Side-chain swaps in a nanobody against a Streptomyces plasmid stabilization protein

The target was a plasmid stabilization protein from Streptomyces: MSHAIAVIATAAAKRLDALAPAAHEAVEQLRRELEDNPRLGVLRGSRGAAGSQVVYRTRIEPRPGTQGLTVVYVYTYAPRPPAVVIISVTPDDPADEPWL

The starting binder was a nanobody, numbered sequentially like the target: EVQLVESGGGLVQPGGSLRLSCAASGFPFGWFFMSWVRQAPGKGLEWIGRIDTGGSTAYNPSLKSLVTISRDNSKNTLYLQMNSLRAEDTATYYCARVAVEIDDSGGIIIVGMDYWGQGTTVTVSS

Structure prediction before any mutation:
Amino acid sequence: MSHAIAVIATAAAKRLDALAPAAHEAVEQLRRELEDNPRLGVLRGSRGAAGSQVVYRTRIEPRPGTQGLTVVYVYTYAPRPPAVVIISVTPDDPADEPWL
Amino acid sequence: EVQLVESGGGLVQPGGSLRLSCAASGFPFGWFFMSWVRQAPGKGLEWIGRIDTGGSTAYNPSLKSLVTISRDNSKNTLYLQMNSLRAEDTATYYCARVAVEIDDSGGIIIVGMDYWGQGTTVTVSS
Repeated sequence: MSHAIAVIATAAAKRLDALAPAAHEAVEQLRRELEDNPRLGVLRGSRGAAGSQVVYRTRIEPRPGTQGLTVVYVYTYAPRPPAVVIISVTPDDPADEPWL
Repeated sequence: EVQLVESGGGLVQPGGSLRLSCAASGFPFGWFFMSWVRQAPGKGLEWIGRIDTGGSTAYNPSLKSLVTISRDNSKNTLYLQMNSLRAEDTATYYCARVAVEIDDSGGIIIVGMDYWGQGTTVTVSS
């Protein structure tokens, strides 16, 4: 039974479009989990009117063919239905940026 | 790569019905709002409607009585049902992936459509 709709914001979507199909499958599994349990991540803060946006961080563990991913999402109460919005996806080891 | 492939177009008589499909691949489909847009020959783009990830829809008011958008996230497929078709519904029909942002007040803002299919052509003619 779903508790929230899920959606991904533009910057995170661009990152995901560049990742391998195994990462897409892993992110789809996360969507199903978040629809049932939007508070499964580690609480990072809240924002918006009356704290209506709660910021979480969660992690997708490394799998054959894909790196681990750090995912930041916002759980928003104010619009109905409640929503989970991925705002950031970061691979554990960015391969193209060694000086960062 | 992100791919959207429409199908189901063709010739249909006035008053008829048609269901279009859009097969999505290369991205986690269930995370995205999706949209249908059409373009009649020699005309501009006309927005048909949008569907959120949970299946709630919003439609162009001028088309609302004629169309129904649905999705099946388990099949990565978007649908457009059209009824009571008329010659003016002759067009190329496109599916598109919707781009969103979150605003400072907690709302989801639609900022455009970042990927489009090649379209499927519907011709309504007696």

All structures and effects on binding were computed estimates, untested by experiment.

The first variant, p.Ile108Thr, replaced a CDR3 residue that rested against target Val85. Its predicted affinity sank far below that of the parent sequence, the best design so far. No reliable complex emerged, perhaps because threonine was too small and polar for this hydrophobic contact.

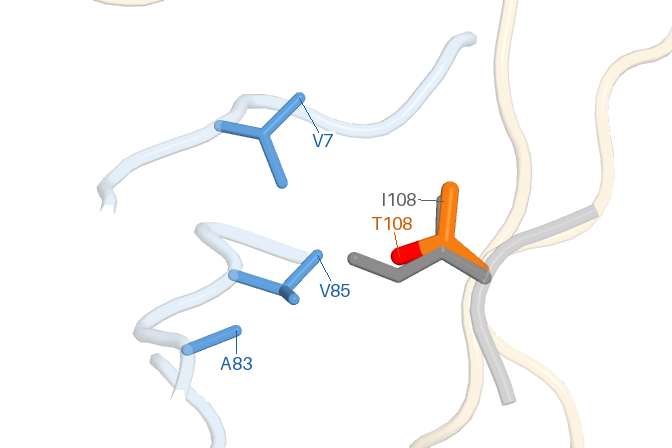
The p.Ile108Thr swap is overlaid on the parent pose, with the old side chain gray, the new orange, and target Val7, Ala83 and Val85 blue. Only one of the repeated predictions is pictured each time, with dashes for its possible hydrogen bonds; the text follows the consensus of the predictions, so the two can differ.

In p.Phe27Gln + p.Gly107Tyr, the CDR1 phenylalanine had grazed target Asp17 and His24, and the CDR3 glycine target Pro79. The modeled binding outlook was positive, and both swaps were kept. Gln27 hydrogen-bonded to target Asp17 and the Ala13 backbone, while Tyr107 lay against Pro79, as aromatic rings often do with proline. Either could have offset the contacts lost by binder Val2, Gly26 and Pro28.

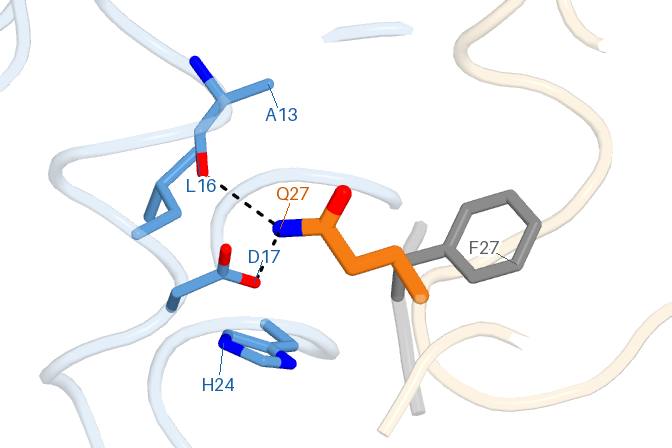
The p.Phe27Gln swap appears with target Ala13, Asp17 and His24.

Variant p.Glu101Trp altered a CDR3 residue that only brushed target Ala9, Thr10 and Ala11. A large affinity loss was predicted. The binder could not be placed reliably, possibly because the bulky indole disturbed neighboring Val100's backbone bonds to target Thr10.

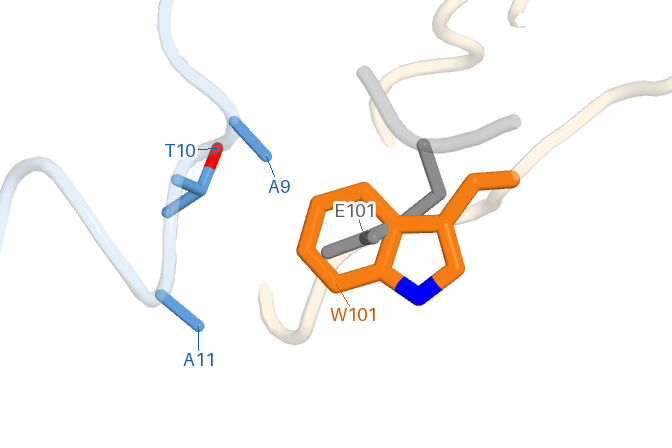
Target Ala9, Thr10 and Ala11 accompany p.Glu101Trp.

The p.Pro28Lys swap removed a CDR1 proline lying against target His24 and Glu28. Predicted affinity fell below that of the parent sequence. Lysine retained Glu28 and formed a salt bridge with target Glu25 but left His24, suggesting that the ion pair was a poor exchange for that packing.

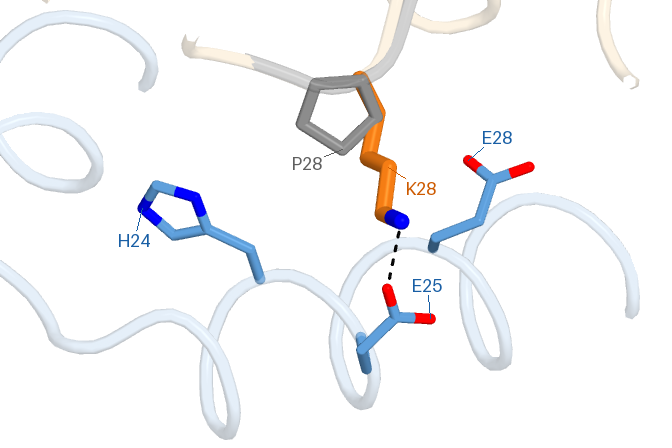
The p.Pro28Lys swap appears with target His24, Glu25 and Glu28.

In p.Ser105Trp, the original CDR3 serine had skimmed target Ser52 and Gln53. The computed binding outlook was favorable, and the variant became the parent sequence. Trp105 settled against target Ala49, and binder Tyr107 additionally reached target Arg80. The broad ring probably buried loop surface that serine could not cover.

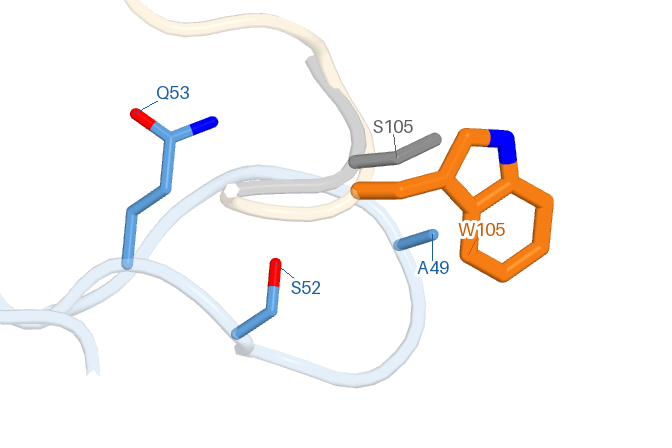
Target Ala49, Ser52 and Gln53 accompany p.Ser105Trp.

Variant p.Phe32Ser + p.Gly54Pro + p.Tyr107Arg spanned all three CDRs. Phe32 had contacted target Ala13, Gly54 had grazed target Ile5, and Tyr107 had covered target Pro79 and Arg80. Predicted affinity dropped sharply. No dependable complex remained to distinguish the loss of two aromatic rings from proline's backbone constraint.

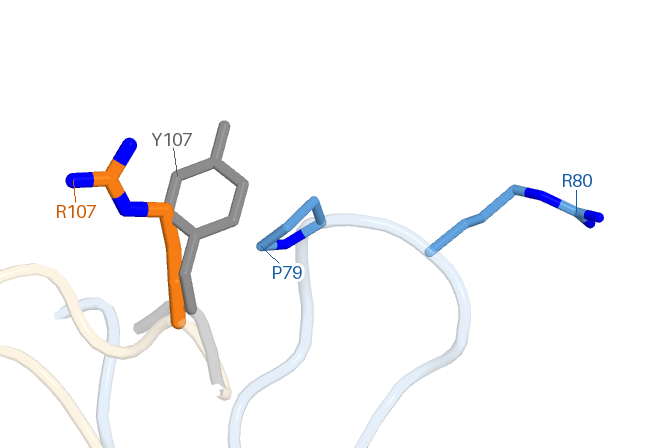
The p.Tyr107Arg swap appears with target Pro79 and Arg80.

Within CDR3, p.Gly106Ala + p.Ile108Thr + p.Val111Ala changed residues that, respectively, bonded through the backbone to target Thr76, leaned on Val85 and brushed Thr10. Expected affinity sank far below that of the parent sequence. Ala106 kept its bond and reached target Gln53, but Thr108 scarcely met Val85 and Ala111 made no lasting contact. Since p.Ile108Thr had fared badly alone, it was the leading suspect.

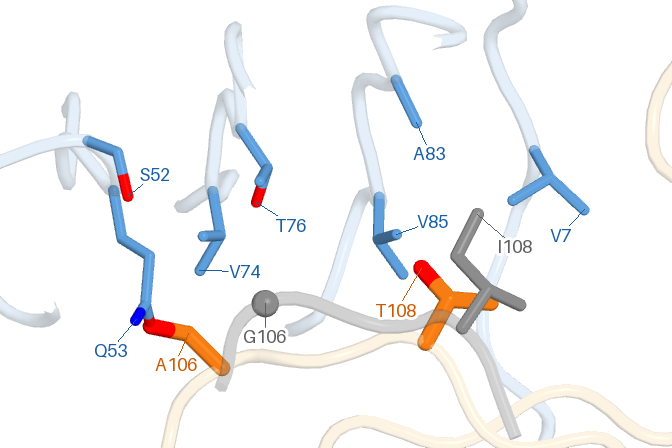
Target Gln53, Thr76 and Val85 accompany p.Gly106Ala + p.Ile108Thr.

In p.Gly26Asp + p.Phe33Tyr + p.Tyr107Lys, CDR1 Gly26 had skimmed target His24, Phe33 had covered target Ile5 and Val7, and Tyr107 had met target Pro79 and Arg80. The predicted binding outlook was strongly negative. No credible arrangement was found; a hydroxyl against the hydrophobic strand or the lost ring at binder position 107 might have contributed, but neither was isolated.

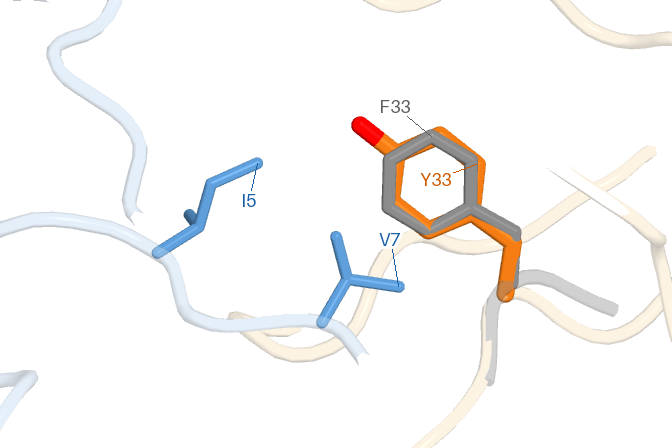
The p.Phe33Tyr swap appears with target Ile5 and Val7.

Next came p.Trp31Leu + p.Phe32Met + p.Thr53Val. CDR1 Trp31 had contacted target Ile8, Leu16, His24, Val27 and Glu28, and Phe32 target Ala13. CDR2 Thr53 had touched target Val7 and hydrogen-bonded to the Ala6 backbone. A large affinity loss was predicted, with no trustworthy complex. Valine's lack of a hydroxyl for that bond was one possible cause.

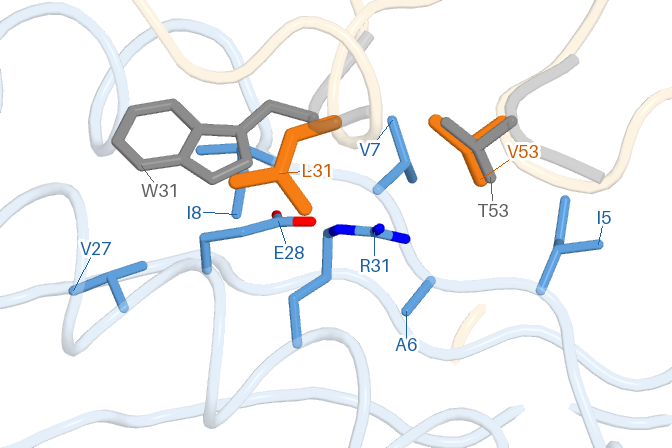
Overlaid on the parent pose, p.Trp31Leu + p.Thr53Val appears with target Ala6, Ile8 and Val27.

The p.Gln27Phe reversion replaced the glutamine bonded to target Ala13 and Asp17. Predicted affinity rose above that of the parent sequence, and the swap was kept. Phe27 only grazed target Asp17 and His24, but binder Trp31 shifted from target Leu16 and His24 toward Ala6 and Val7. Phenylalanine may therefore have helped by shaping CDR1, which also pointed to Tyr107 as the source of the earlier paired gain.

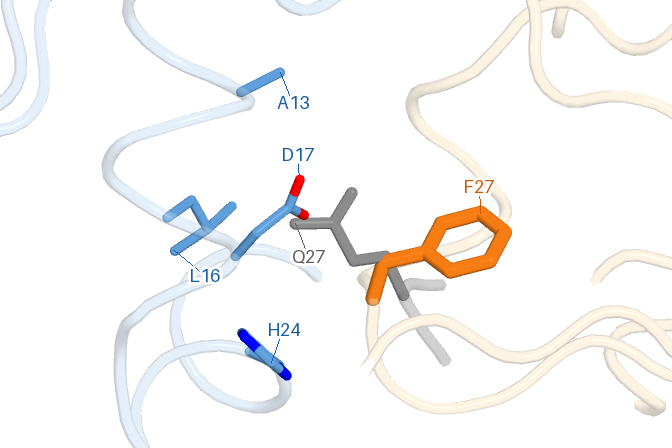
Target Ala13, Asp17 and His24 accompany p.Gln27Phe.

Variant p.Pro28Ala + p.Trp31Leu + p.Ile102Val shrank three side chains. Pro28 had touched target Leu16, His24 and Glu28; Trp31 had spanned target strand and helix residues including Ile8, Val27 and Ile86; and CDR3 Ile102 had met target Gln53, Thr76 and Val85. The modeled binding outlook was positive, and all three were carried forward.

Ala28 retained His24 and Glu28, Leu31 kept the backbone bond to Ile8, and Val102 retained Gln53 and Val85. Binder Phe29 gained a backbone bond to target Glu28. Together, the smaller residues perhaps let the loops seat better, and leucine's acceptance here cast suspicion on its earlier partners, Met32 and Val53.

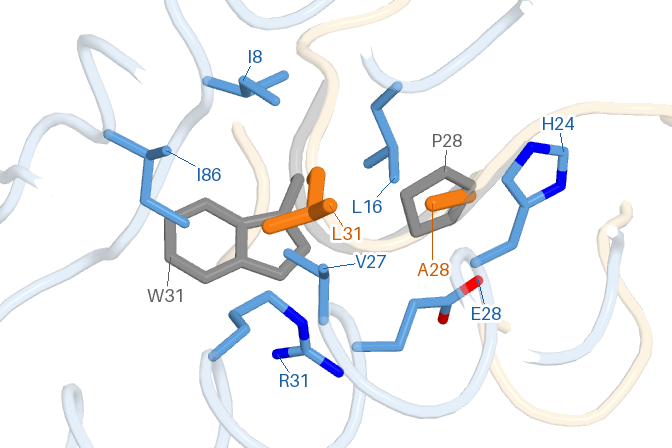
The p.Pro28Ala + p.Trp31Leu swaps appear with target Ile8, His24, Val27 and Glu28.

Variant p.Phe29Arg changed the CDR1 residue whose backbone now bonded to target Glu28. A steep affinity loss was predicted. No reliable complex formed, which a backbone contact alone did not explain; the ring may have supported CDR1 from within.

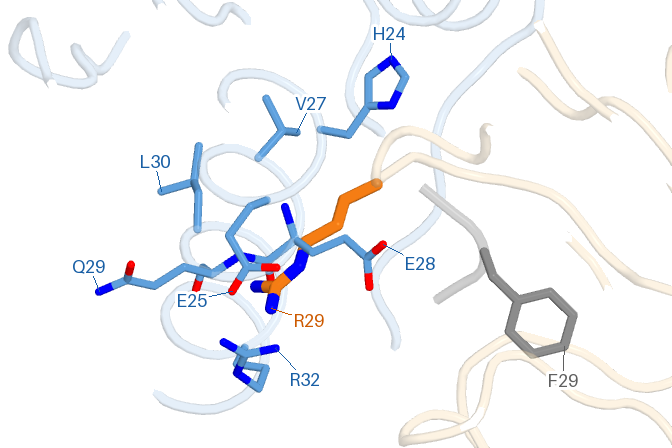
Overlaid on the parent pose, p.Phe29Arg appears with target Glu25, Glu28 and Arg32.

In p.Leu31Ile + p.Val102Ser, leucine had contacted target Ile8, Val27, Glu28 and Arg31, and valine target Gln53 and Val85. Computed affinity fell below that of the parent sequence. Ile31 traded Val27 and Glu28 for target Val7 and Ile86. Ser102 hydrogen-bonded to Gln53, but binder Gly106 and Tyr107 lost target Thr76 and Ala78, so either loop may have fitted less well.

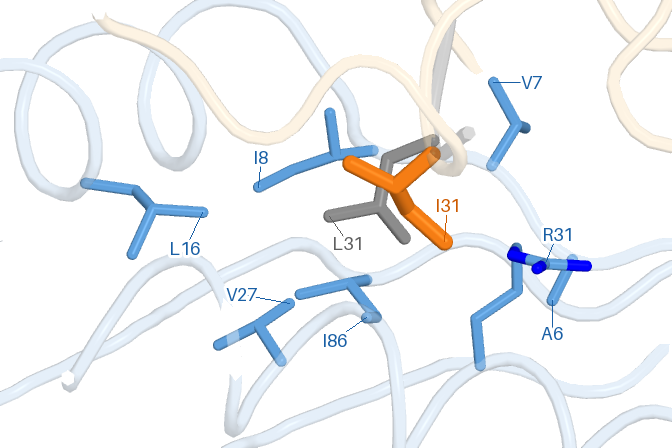
Target Val7, Ile8, Arg31 and Ile86 accompany p.Leu31Ile.

The p.Ala99Phe + p.Val102Leu variant enlarged two CDR3 residues, the first brushing target Thr10 and the second meeting target Gln53 and Val85. The predicted binding outlook was much poorer. Phe99 pressed against Thr10 and Leu102 against target Val74 and Val85, yet the Thr76 and Ala78 contacts disappeared again. The added bulk possibly displaced the loop tip.

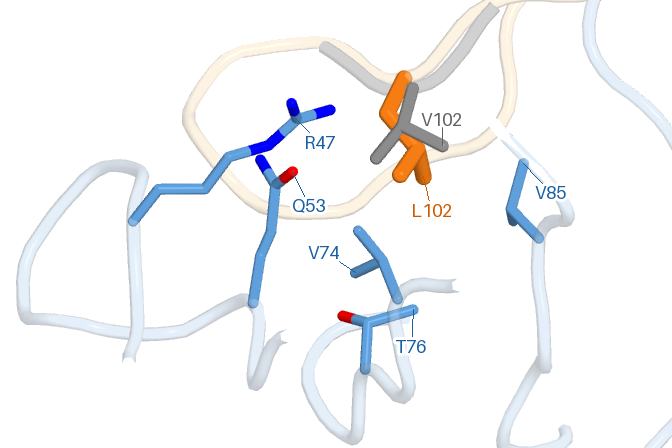
The p.Val102Leu swap appears with target Gln53, Val74 and Val85.

Variant p.Val100Ser replaced a CDR3 valine that lay against target Val7 and paired backbones with Thr10. Modeling indicated a large affinity loss and gave no secure placement. Serine could make the same backbone bonds, so valine's hydrophobic packing or preference for extended conformations probably mattered.

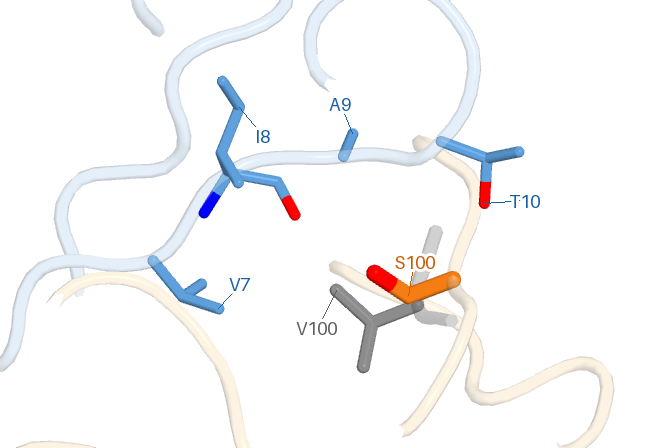
Overlaid on the parent pose, p.Val100Ser appears with target Val7 and Thr10.

In p.Leu31Pro + p.Val102Tyr, leucine had paired backbones with target Ile8, and valine had adjoined target Gln53 and Val85. Predicted affinity sank far below that of the parent sequence, without a convincing complex. Proline lacks an amide hydrogen and could have broken the pairing, while tyrosine may have crowded its site.

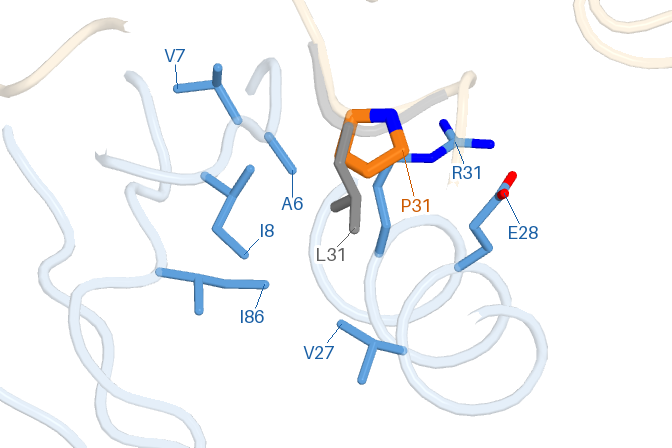
Overlaid on the parent pose, p.Leu31Pro appears with target Ile8, Val27 and Arg31.

The p.Tyr115Ser swap removed a CDR3 ring that only skimmed target Asp17. The modeled binding outlook was about neutral, and the parent sequence was retained. Serine made no persistent contact, suggesting that this peripheral position contributed little.

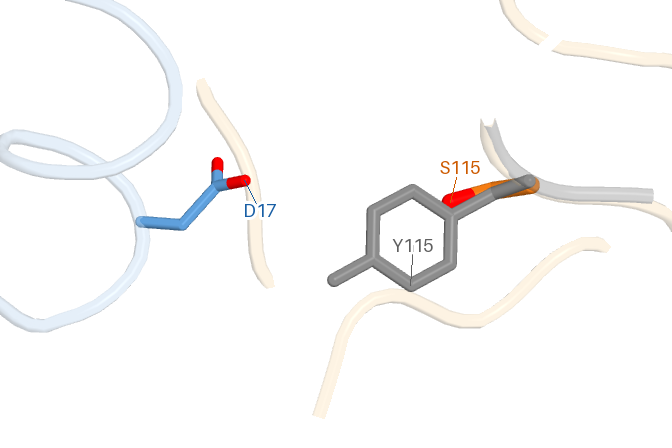
Target Asp17 accompanies p.Tyr115Ser.

In p.Phe29Arg + p.Gly30Tyr + p.Ile108Leu, the two CDR1 backbones had bonded to target Glu28 and Arg31, and Ile108 had covered target Ala83 and Val85. A large affinity loss was predicted. Arg29 kept its bond, Tyr30 lay against Glu28 and Arg31, and Leu108 exchanged Val85 for target Val7, which binder Thr53 no longer touched. Arg29, already costly alone, was a plausible cause.

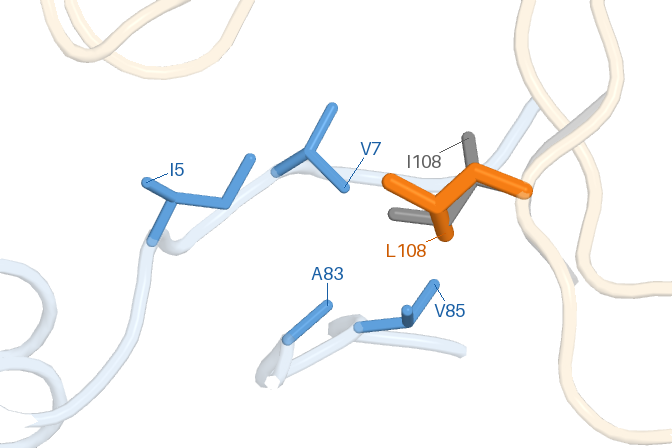
The p.Ile108Leu swap appears with target Val7, Ala83 and Val85.

The best design, p.Pro28Ala + p.Trp31Leu + p.Ile102Val + p.Ser105Trp + p.Gly107Tyr, was predicted to bind far better than the starting nanobody: EVQLVESGGGLVQPGGSLRLSCAASGFAFGLFFMSWVRQAPGKGLEWIGRIDTGGSTAYNPSLKSLVTISRDNSKNTLYLQMNSLRAEDTATYYCARVAVEVDDWGYIIIVGMDYWGQGTTVTVSS

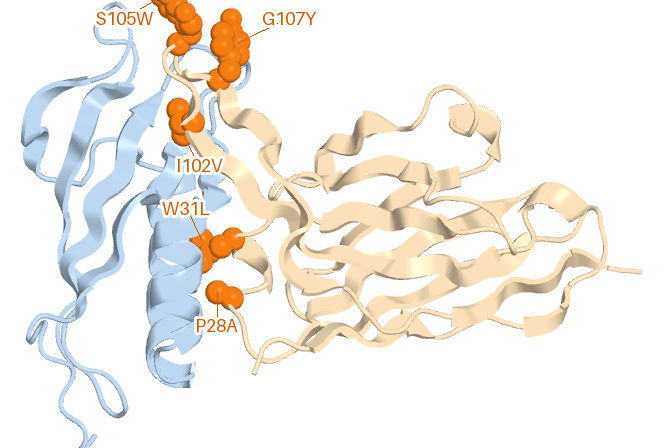
The whole final complex shows the target in pale blue, the binder in pale orange and the changed side chains as orange spheres.

Overall, the predictions favored backbone hydrogen bonds flanked by closely fitting nonpolar side chains. Binder Leu31 and Val100 paired with target Ile8 and Thr10, the Phe32 and Phe33 rings covered target Ile5, Val7, Ile8 and Ala13, Thr53 bonded to target Ala6, and Arg97, never varied, formed a salt bridge with target Asp17. The preferred binder had a small residue at 28, phenylalanines at 27 and 29, valine at 102 and isoleucine at 108 against target Val85, and aromatics at 105 and 107 against the target's loops.

The predictions disfavored small polar residues at binder positions 100 and 108, lysine at 28, arginine at 29 and tryptophan at 101, along with combinations that enlarged 102 or put proline at 31. An added hydrogen bond or salt bridge did not reliably improve predicted binding when the surrounding packing shifted.